The target is a PIN domain-containing protein from Betaproteobacteria.

Target sequence: MRTPATALPTVILDTNAVLDWLVFRNPEFKPIAAAIVGGDLRWIATPWMREELDQVLTRGHLDAWLHDRADIDAHWSQHCTMQQAPAPAGPPGRLRCSDPDDQPFIDLARAAGARWLISRDRAVLKLARRLREHGVAVIPPGAWRPLVEAG

Starting binder sequence: NYYYYDEDYEDYYYKYYEYSDFVDSLSDDEADEFFDFLKKQAKLIKKLKKQGKDPDKLQTLVSILASRVLKRKRRRQ

The two are predicted to dock like this:
């Protein structure tokens, strides 16, 4: 049974999570990818996050991992709901990330009420307890599992 | 009904700290050389799959390490 799109749990993928899915084809990402493609999770992002991915794809020397920019674009257009970056709420306080490049993912997760922020980066994982207090679970790709095997 | 289960975040995160520490310990030249090595492993992974082998553990490791090297390289810019 499929939940209506506005009631679906929301997931945010950091840039490395998107690379794991669509460039490196990390097997650990398979359960999350299946849930997104199957319409069981709502994947959201901002234009800045898409632009960051585009910069990595252009400058990252990733030709050893055969990837098709048209395929990446199609996954994004088909499965990602784009949103504007949230208005500044002042200093991030207890949610300040030691890596400023990761702060936009944390800010969107809080502002949108995301259920999951998928990341394995140490700087983001160090905020996991604080983000949990805001209802956001920070989870590396390998730890995410559906609990119901037949739905 | 998609759920995660994770009763202790530290147990799941420990291996990612080790990967990050290793990559962060490299000089810039060493990180570039290591990235070239990871590219060779990506080609080997494709060869192993064509031979009917199952290189998923190697592919996972290469993905994690390549992602960390890329993040490090982006900081230099």
């Amino acid at each position: 049974m499929r939940t209506p799109a506005t009631a679906l749990p929301t997931v945010i993928l950091d840039t490395n999570a998107v690379l794991d899915w669509l460039v490196f084809r990390n097997p650990e990402f398979k359960p999350i990818a299946a849930a997104i493609v199957g319409g069981d999770l709502r994947w959201i992002a901002t234009p800045w996050m898409r632009e960051e991915l585009d910069q990595v794809l252009t400058r990252g020397h990733l030709d050893a991992w055969l990837h098709d920019r048209a395929d990446i674009d199609a996954h994004w257009s088909q499965h990602c709901t784009m949103q504007q970056a949230p208005a500044p709420a002042g200093p991030p306080g207890r949610l300040r990330c030691s890596d400023p490049d990761d702060q936009p993912f944390i800010d969107l997760a809080r502002a949108a009420g995301a259920r999951w922020l998928i990341s394995r980066d140490r700087a983001v994982l160090k905020l996991a307890r604080r983000l949990r207090e805001h209802g956001v679970a920070v989870i590396p790709p390998g730890a995410w599992r559906p609990l119901v095997e037949a739905g | 009904n998609y759920y995660y289960y994770d009763e202790d975040y530290e147990d799941y995160y420990y291996k990612y700290y080790e990967y990050s520490d290793f990559v962060d310990s490299l000089s810039d030249d060493e990180a570039d050389e290591f990235f070239d090595f990871l590219k060779k492993q990506a080609k080997l992974i494709k060869k192993l799959k064509k031979q009917g082998k199952d290189p998923d553990k190697l592919q996972t490791l290469v993905s994690i390490l390549a992602s960390r090297v890329l993040k490090r390289k982006r900081r230099r810019q």

All structures and binding outcomes here are computed predictions, with no affinity measurements behind them.

## Mutant 1

Problem: What does Y3S/K46F do in the binder's opening loop and helix 2?

Solution: Predicted binding is about the same, so the starting design remains the parent sequence. Ser3 gives up the tyrosine's contact with target Leu147, while Phe46 rests against target Leu66, which the lysine only grazes. The loss and gain may cancel, or both may matter little.

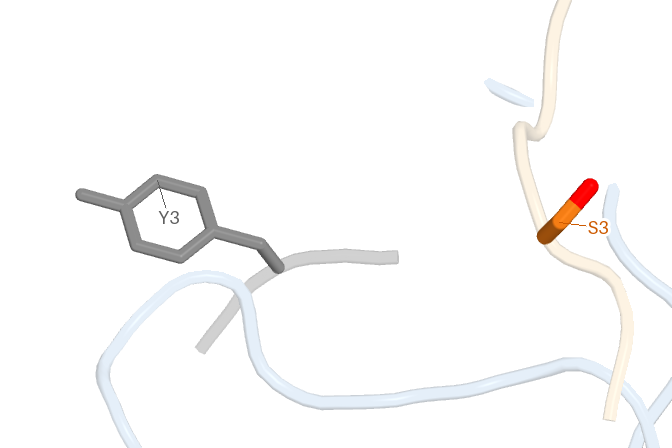
Y3S is shown with the old binder overlaid on the new pose, old side chain gray and new orange, with no target residue (otherwise blue) near enough to draw. These views use one predicted model apiece and draw its polar contacts as dashes; the discussion ignores those that don't recur across predictions.

## Mutant 2

Problem: How does I64T/R74I in helix 3 compare with the parent sequence?

Solution: The two are level by the score, and neither substitution is kept. Thr64 stays against target Arg120 and adds a hydrogen bond to Asn26. Ile74 trades a salt bridge with target Glu52 for contact with Arg59, still touching Val56, so that salt bridge appears dispensable.

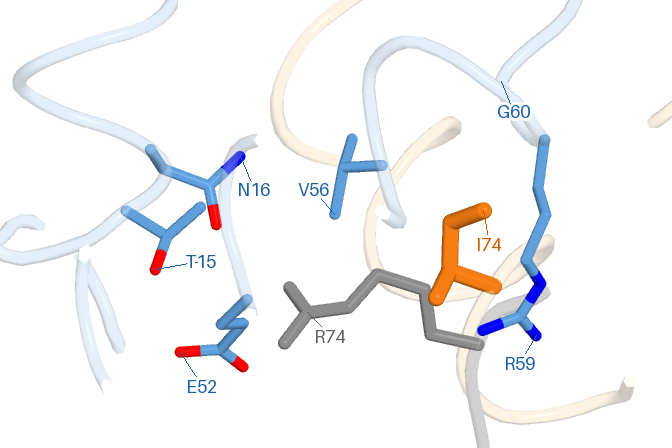
R74I is shown with target Glu52, Val56 and Arg59.

## Mutant 3

Problem: What follows when K71H/R74Q replaces two positive side chains in helix 3?

Solution: Predicted binding hardly changes, and the parent sequence stands. His71 only brushes target Asp99, whereas the lysine forms salt bridges with Asp99, Asp102 and Asp121. Gln74 keeps target Val56 but loses Glu52. Such exposed charge pairs may contribute little because water competes for them.

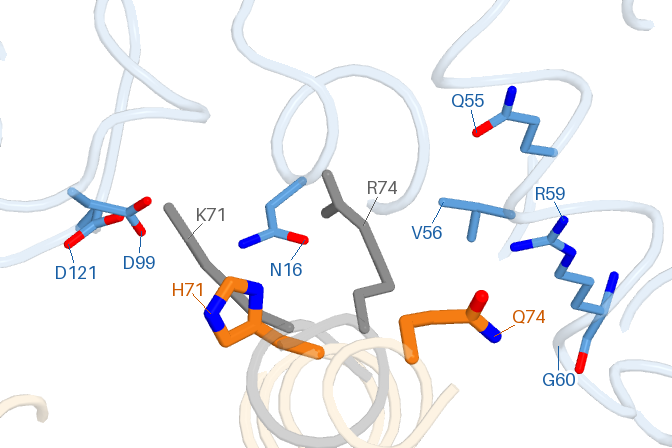
K71H and R74Q are shown with target Val56, Asp99 and Asp121.

## Mutant 4

Problem: How does T60I/S67G, which removes two hydroxyl groups from helix 3, fare?

Solution: It is predicted to strengthen binding and becomes the parent sequence. Ile60 loses the threonine's hydrogen bond to target Asn26 but lies against Pro27 as well as Glu28. Gly67 gives up the serine's hydrogen bonds to target Asp20 and Arg120, leaving only faint contacts. Added nonpolar contact at 60 or relief of crowding at 67 could explain the gain, but the pair does not separate them.

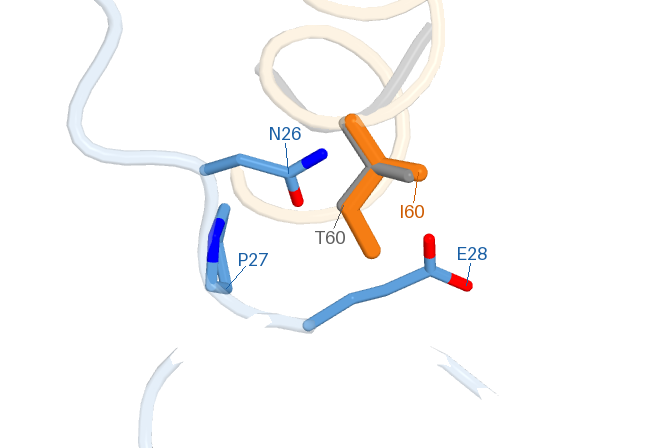
T60I is shown with target Asn26, Pro27 and Glu28.

## Mutant 5

Problem: What is the effect of K39R/S63A, in helices 2 and 3?

Solution: The score is essentially unmoved, and the mutant is set aside. Arg39 forms a salt bridge with target Asp63 and keeps Ala64 and Trp65, but leaves His61. Binder Ala63 preserves the serine's contacts with target Phe24 and Asn26 and its backbone hydrogen bond to Arg120, suggesting that the hydroxyl is unnecessary.

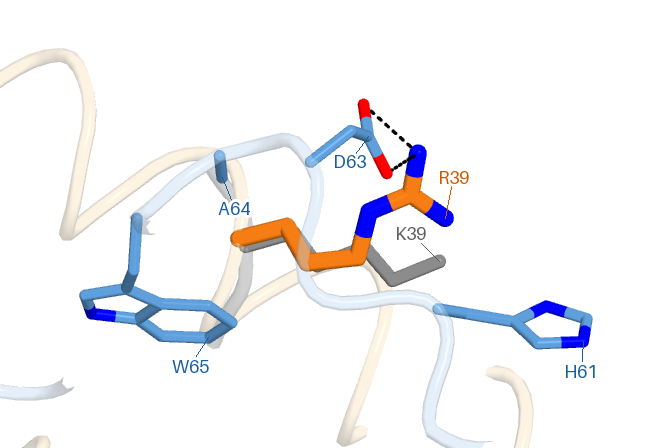
K39R is shown with target His61, Asp63, Ala64 and Trp65.

## Mutant 6

Problem: Does Y2F/S20D, in the opening loop and helix 1, alter predicted binding?

Solution: Not appreciably, so the parent sequence stays. Phe2 touches target Pro9 in place of the tyrosine's Trp116 and Leu147. Binder Asp20 hydrogen-bonds to the backbone of target Arg122, a residue the serine simply leans on. The loop's changing partners suggest that it is a loose part of the interface.

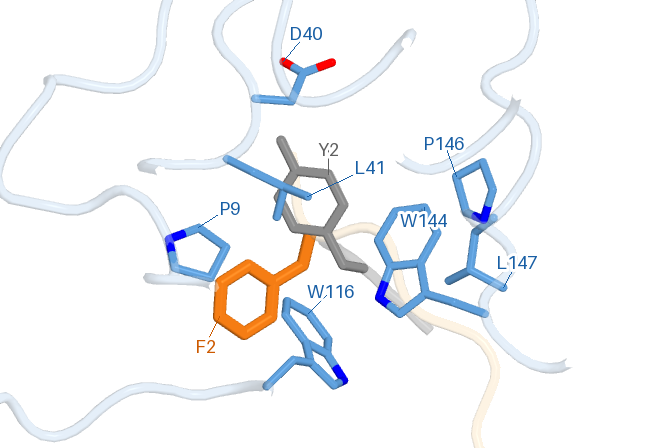
Y2F is shown with target Pro9, Trp116 and Leu147.

## Mutant 7

Problem: K46E/D56N reverses a charge in helix 2 and removes one in helix 3; what happens?

Solution: Mutant and parent sequence score alike, and nothing is carried forward. Glu46 has no lasting target contact, but the lysine only skims target Ala64 and Leu66. Asn56 meets target Pro27 just as the aspartate does. Neither charge seems important here.

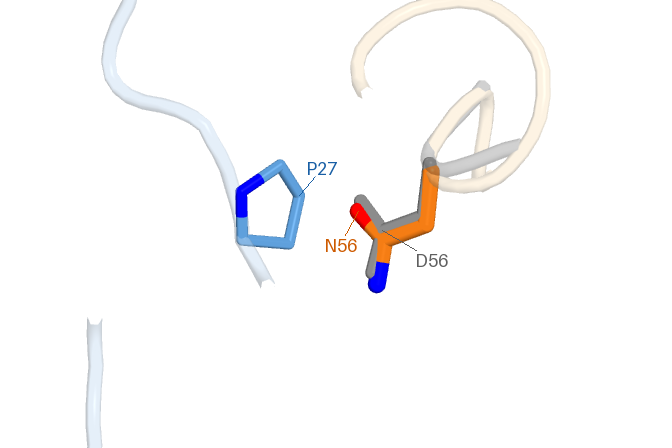
D56N is shown with target Pro27.

## Mutant 8

Problem: How does Y16L/R74M, in helices 1 and 3, compare?

Solution: This mutant is superior by the score and takes over as the parent sequence. Binder Leu16 retains target Arg120 and Pro140 while losing Leu125, and nearby binder Tyr12 gains contact with Pro140. Met74 drops the salt bridge to target Glu52 and lies along Val56 and Arg59.

A smaller residue at 16 may let helix 1 settle, and flexible methionine may suit the nonpolar surface of Val56. Isoleucine at 74 reaches the same partners in mutant 2 without a gain, so those contacts alone do not explain the result.

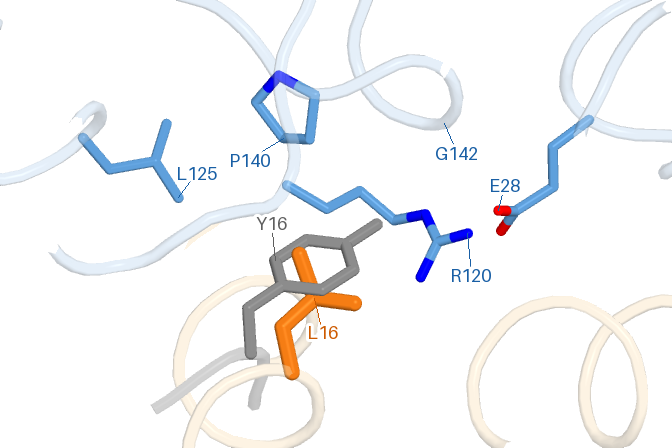
Y16L is shown with target Arg120, Leu125 and Pro140.

## Mutant 9

Problem: What comes of replacing two helix 1 tyrosines through Y9D/Y13F?

Solution: Predicted binding holds steady, and the parent sequence is retained. Asp9 loses the hydrogen bond to target Arg145 and scarcely reaches Ala143. Phe13 keeps target Pro140 but not Leu125. Binder Tyr4 picks up contact with target Arg145, which may offset these losses.

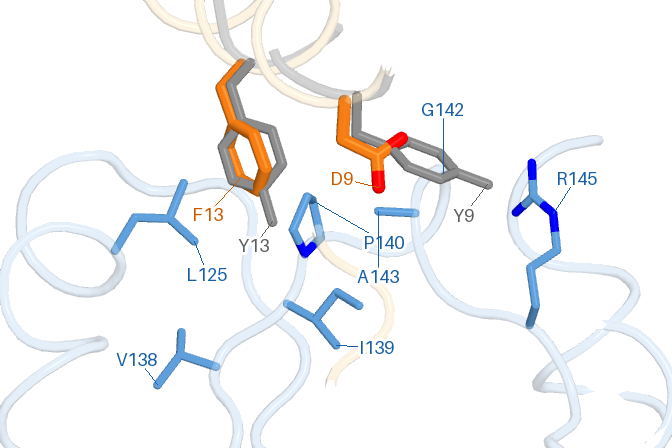
Y9D and Y13F are shown with target Leu125, Pro140, Ala143 and Arg145.

## Mutant 10

Problem: What does L16W/A66E do in helices 1 and 3?

Solution: It is predicted to weaken binding greatly and is discarded. Trp16 adds target Leu125 to the leucine's contacts, but binder Tyr12 loses its hydrogen bonds to target Glu28 and the Gly142 backbone. Glu66 remains against target Phe24 and Trp65 and hydrogen-bonds to the latter. The bulky indole may displace Tyr12, and burying a carboxylate between aromatic rings may cost more than one hydrogen bond repays. Either or both could be responsible.

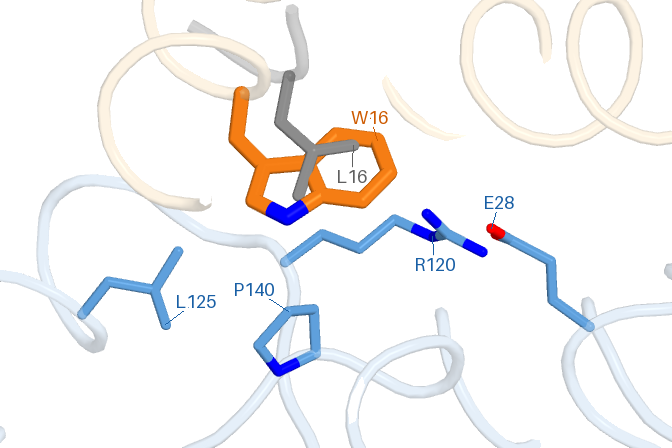
L16W is shown with target Glu28, Arg120, Leu125 and Pro140.

## Mutant 11

Problem: How does L16Y/L70F, with an aromatic ring at each position, perform?

Solution: It is inferior by the score, so both leucines stay. Tyr16 hydrogen-bonds to target Glu28, while binder Tyr12 loses its hold on that residue. Phe70 gains target Leu19 and His61 but leaves Gly60, and binder Lys39 loses its hydrogen bond to the His61 backbone. As with tryptophan, a large ring at 16 may compete with Tyr12, though Phe70 could also crowd its site.

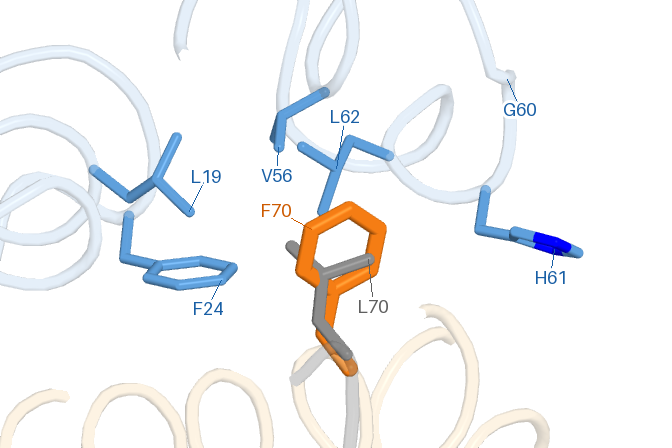
L70F is shown with target Leu19, Val56, Gly60, His61 and Leu62.

## Mutant 12

Problem: What changes with L70I/Q77L, in helix 3 and the binder's tail?

Solution: The score shows no real difference, leaving the parent sequence in place. Ile70 keeps target Leu62 and exchanges Val56 and Gly60 for Leu19 and Phe24. Leu77 still touches target Arg59, without the glutamine's hydrogen bond. The hydrophobic patch around binder position 70 seems to accept either aliphatic shape.

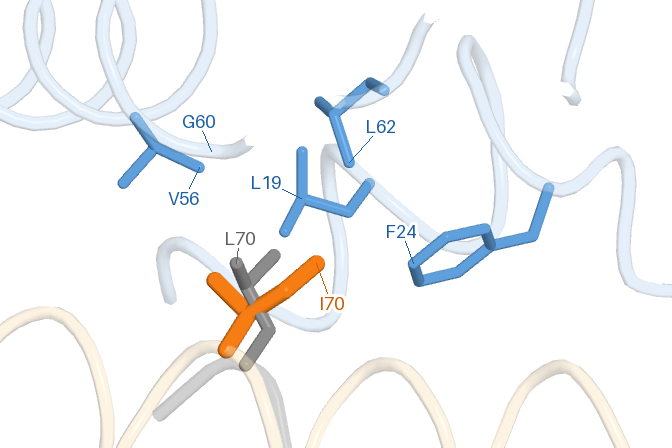
L70I is shown with target Leu19, Phe24, Val56, Gly60 and Leu62.

## Mutant 13

Problem: Where does Y9Q/Y17F in helix 1 leave the design?

Solution: It ties with the parent sequence in predicted binding and is not adopted. Gln9 keeps target Ala143 but loses the hydrogen bond to Arg145. Phe17 reproduces the tyrosine's contacts with target Arg122 and Leu125, including the backbone hydrogen bond, so the ring appears sufficient without its hydroxyl.

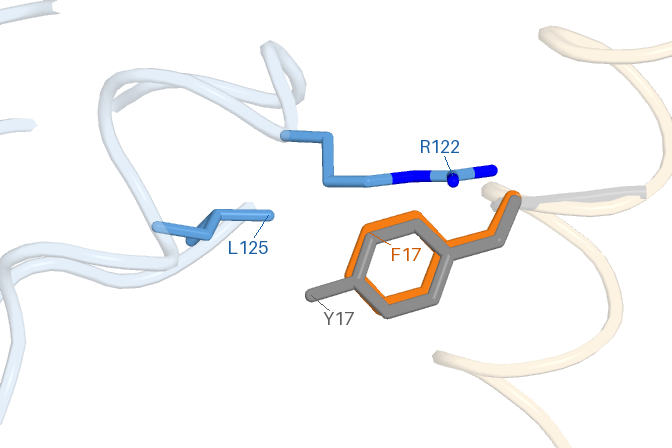
Y17F is shown with target Arg122 and Leu125.

## Mutant 14

Problem: What is the result of I60T/R75K in helix 3?

Solution: Binding is predicted to be much the same, and the parent sequence continues. Thr60 recovers the hydrogen bond to target Asn26 and loses Pro27. Lys75 keeps the salt bridge to target Asp99 and adds one to Asp101. This hints that Gly67 matters more than Ile60 in mutant 4, although Lys75 could be masking a loss.

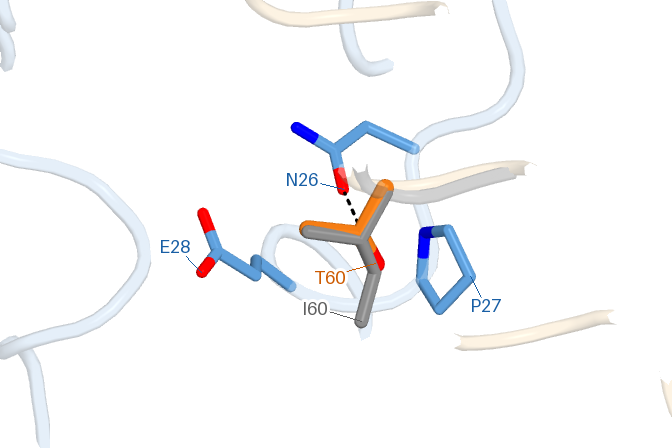
I60T is shown with target Asn26, Pro27 and Glu28.

## Mutant 15

Problem: How does F35Y/A66E, in helices 2 and 3, fare?

Solution: The pair is predicted to weaken binding and is dropped. Tyr35 hydrogen-bonds to the backbone of target Gly60 but gives up the phenylalanine's contacts with His61 and Trp65. Glu66 again sits against target Phe24 and hydrogen-bonds to Trp65, while binder Lys39 loses target Trp65 and its salt bridge with Asp63. Both mutants containing Glu66 score lower, which casts suspicion on that charge, though it is never tested alone.

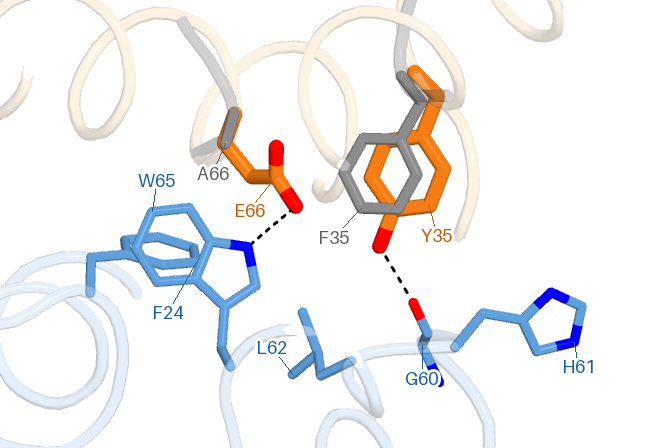
F35Y and A66E are shown with target Phe24, Gly60, His61 and Trp65.

## Mutant 16

Problem: What happens when A42V/S63N enlarges side chains in helices 2 and 3?

Solution: By the score, the mutant is inferior, and the parent sequence is kept. Val42 touches target Trp65 as the alanine does. Asn63 gains hydrogen bonds to target Trp65, Arg120 and the Phe24 backbone but leaves Asn26, and binder Ala66 loses contact with target Phe24. Extra bulk at either position may disturb the fit around these aromatic rings, outweighing the new bonds.

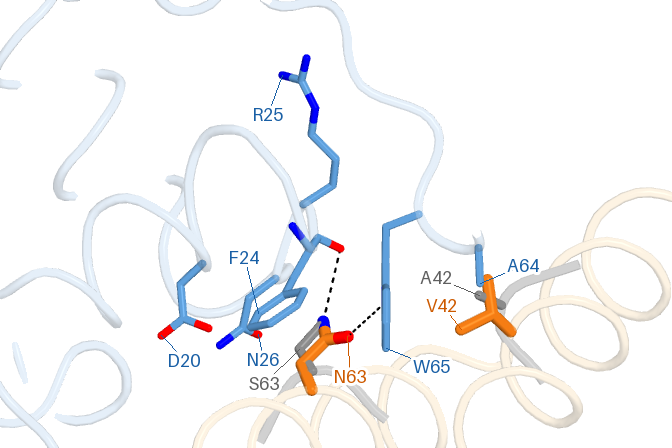
A42V and S63N are shown with target Phe24, Asn26 and Trp65.

## The final design

The best design comes from mutant 8 and carries Y16L/T60I/S67G/R74M. It is far superior to the start by the score, and its interface is predicted with confidence.

Final sequence: NYYYYDEDYEDYYYKLYEYSDFVDSLSDDEADEFFDFLKKQAKLIKKLKKQGKDPDKLQILVSILAGRVLKRKMRRQ

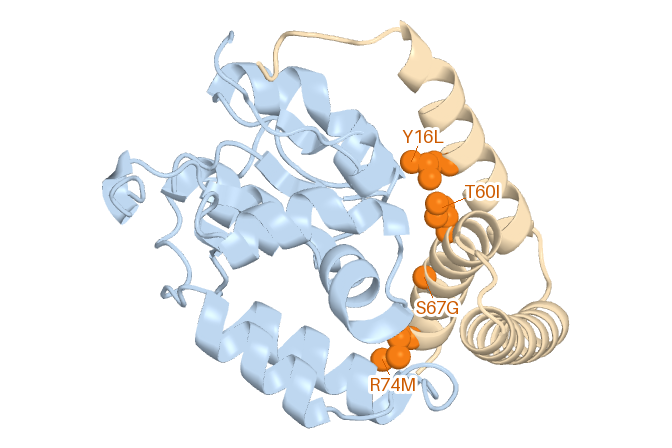
The whole final complex shows the target in pale blue, the binder in pale orange and the side chains that differ from the start as orange spheres.

The predictions favor a close, largely nonpolar fit, although paired substitutions leave individual contributions uncertain. In helix 3, they favor small residues at 63 and 66 against target Phe24, glycine at 67, leucine or isoleucine at 70 near target Leu62, and methionine at 74 beside target Val56 and Arg59. Position 60 accepts isoleucine or threonine. In helix 2, Phe35, Lys39 and Ala42 cover target Trp65. In helix 1, leucine at 16 and rings at 12, 13 and 17 span target Pro140, Leu125 and Arg122.

Binder Lys71 and Arg75 complement the target's aspartates, but extra salt bridges and hydrogen bonds bring no dependable predicted gain. The predictions argue against large rings at 16, glutamate at 66, and added bulk or polarity around target Phe24 and Trp65.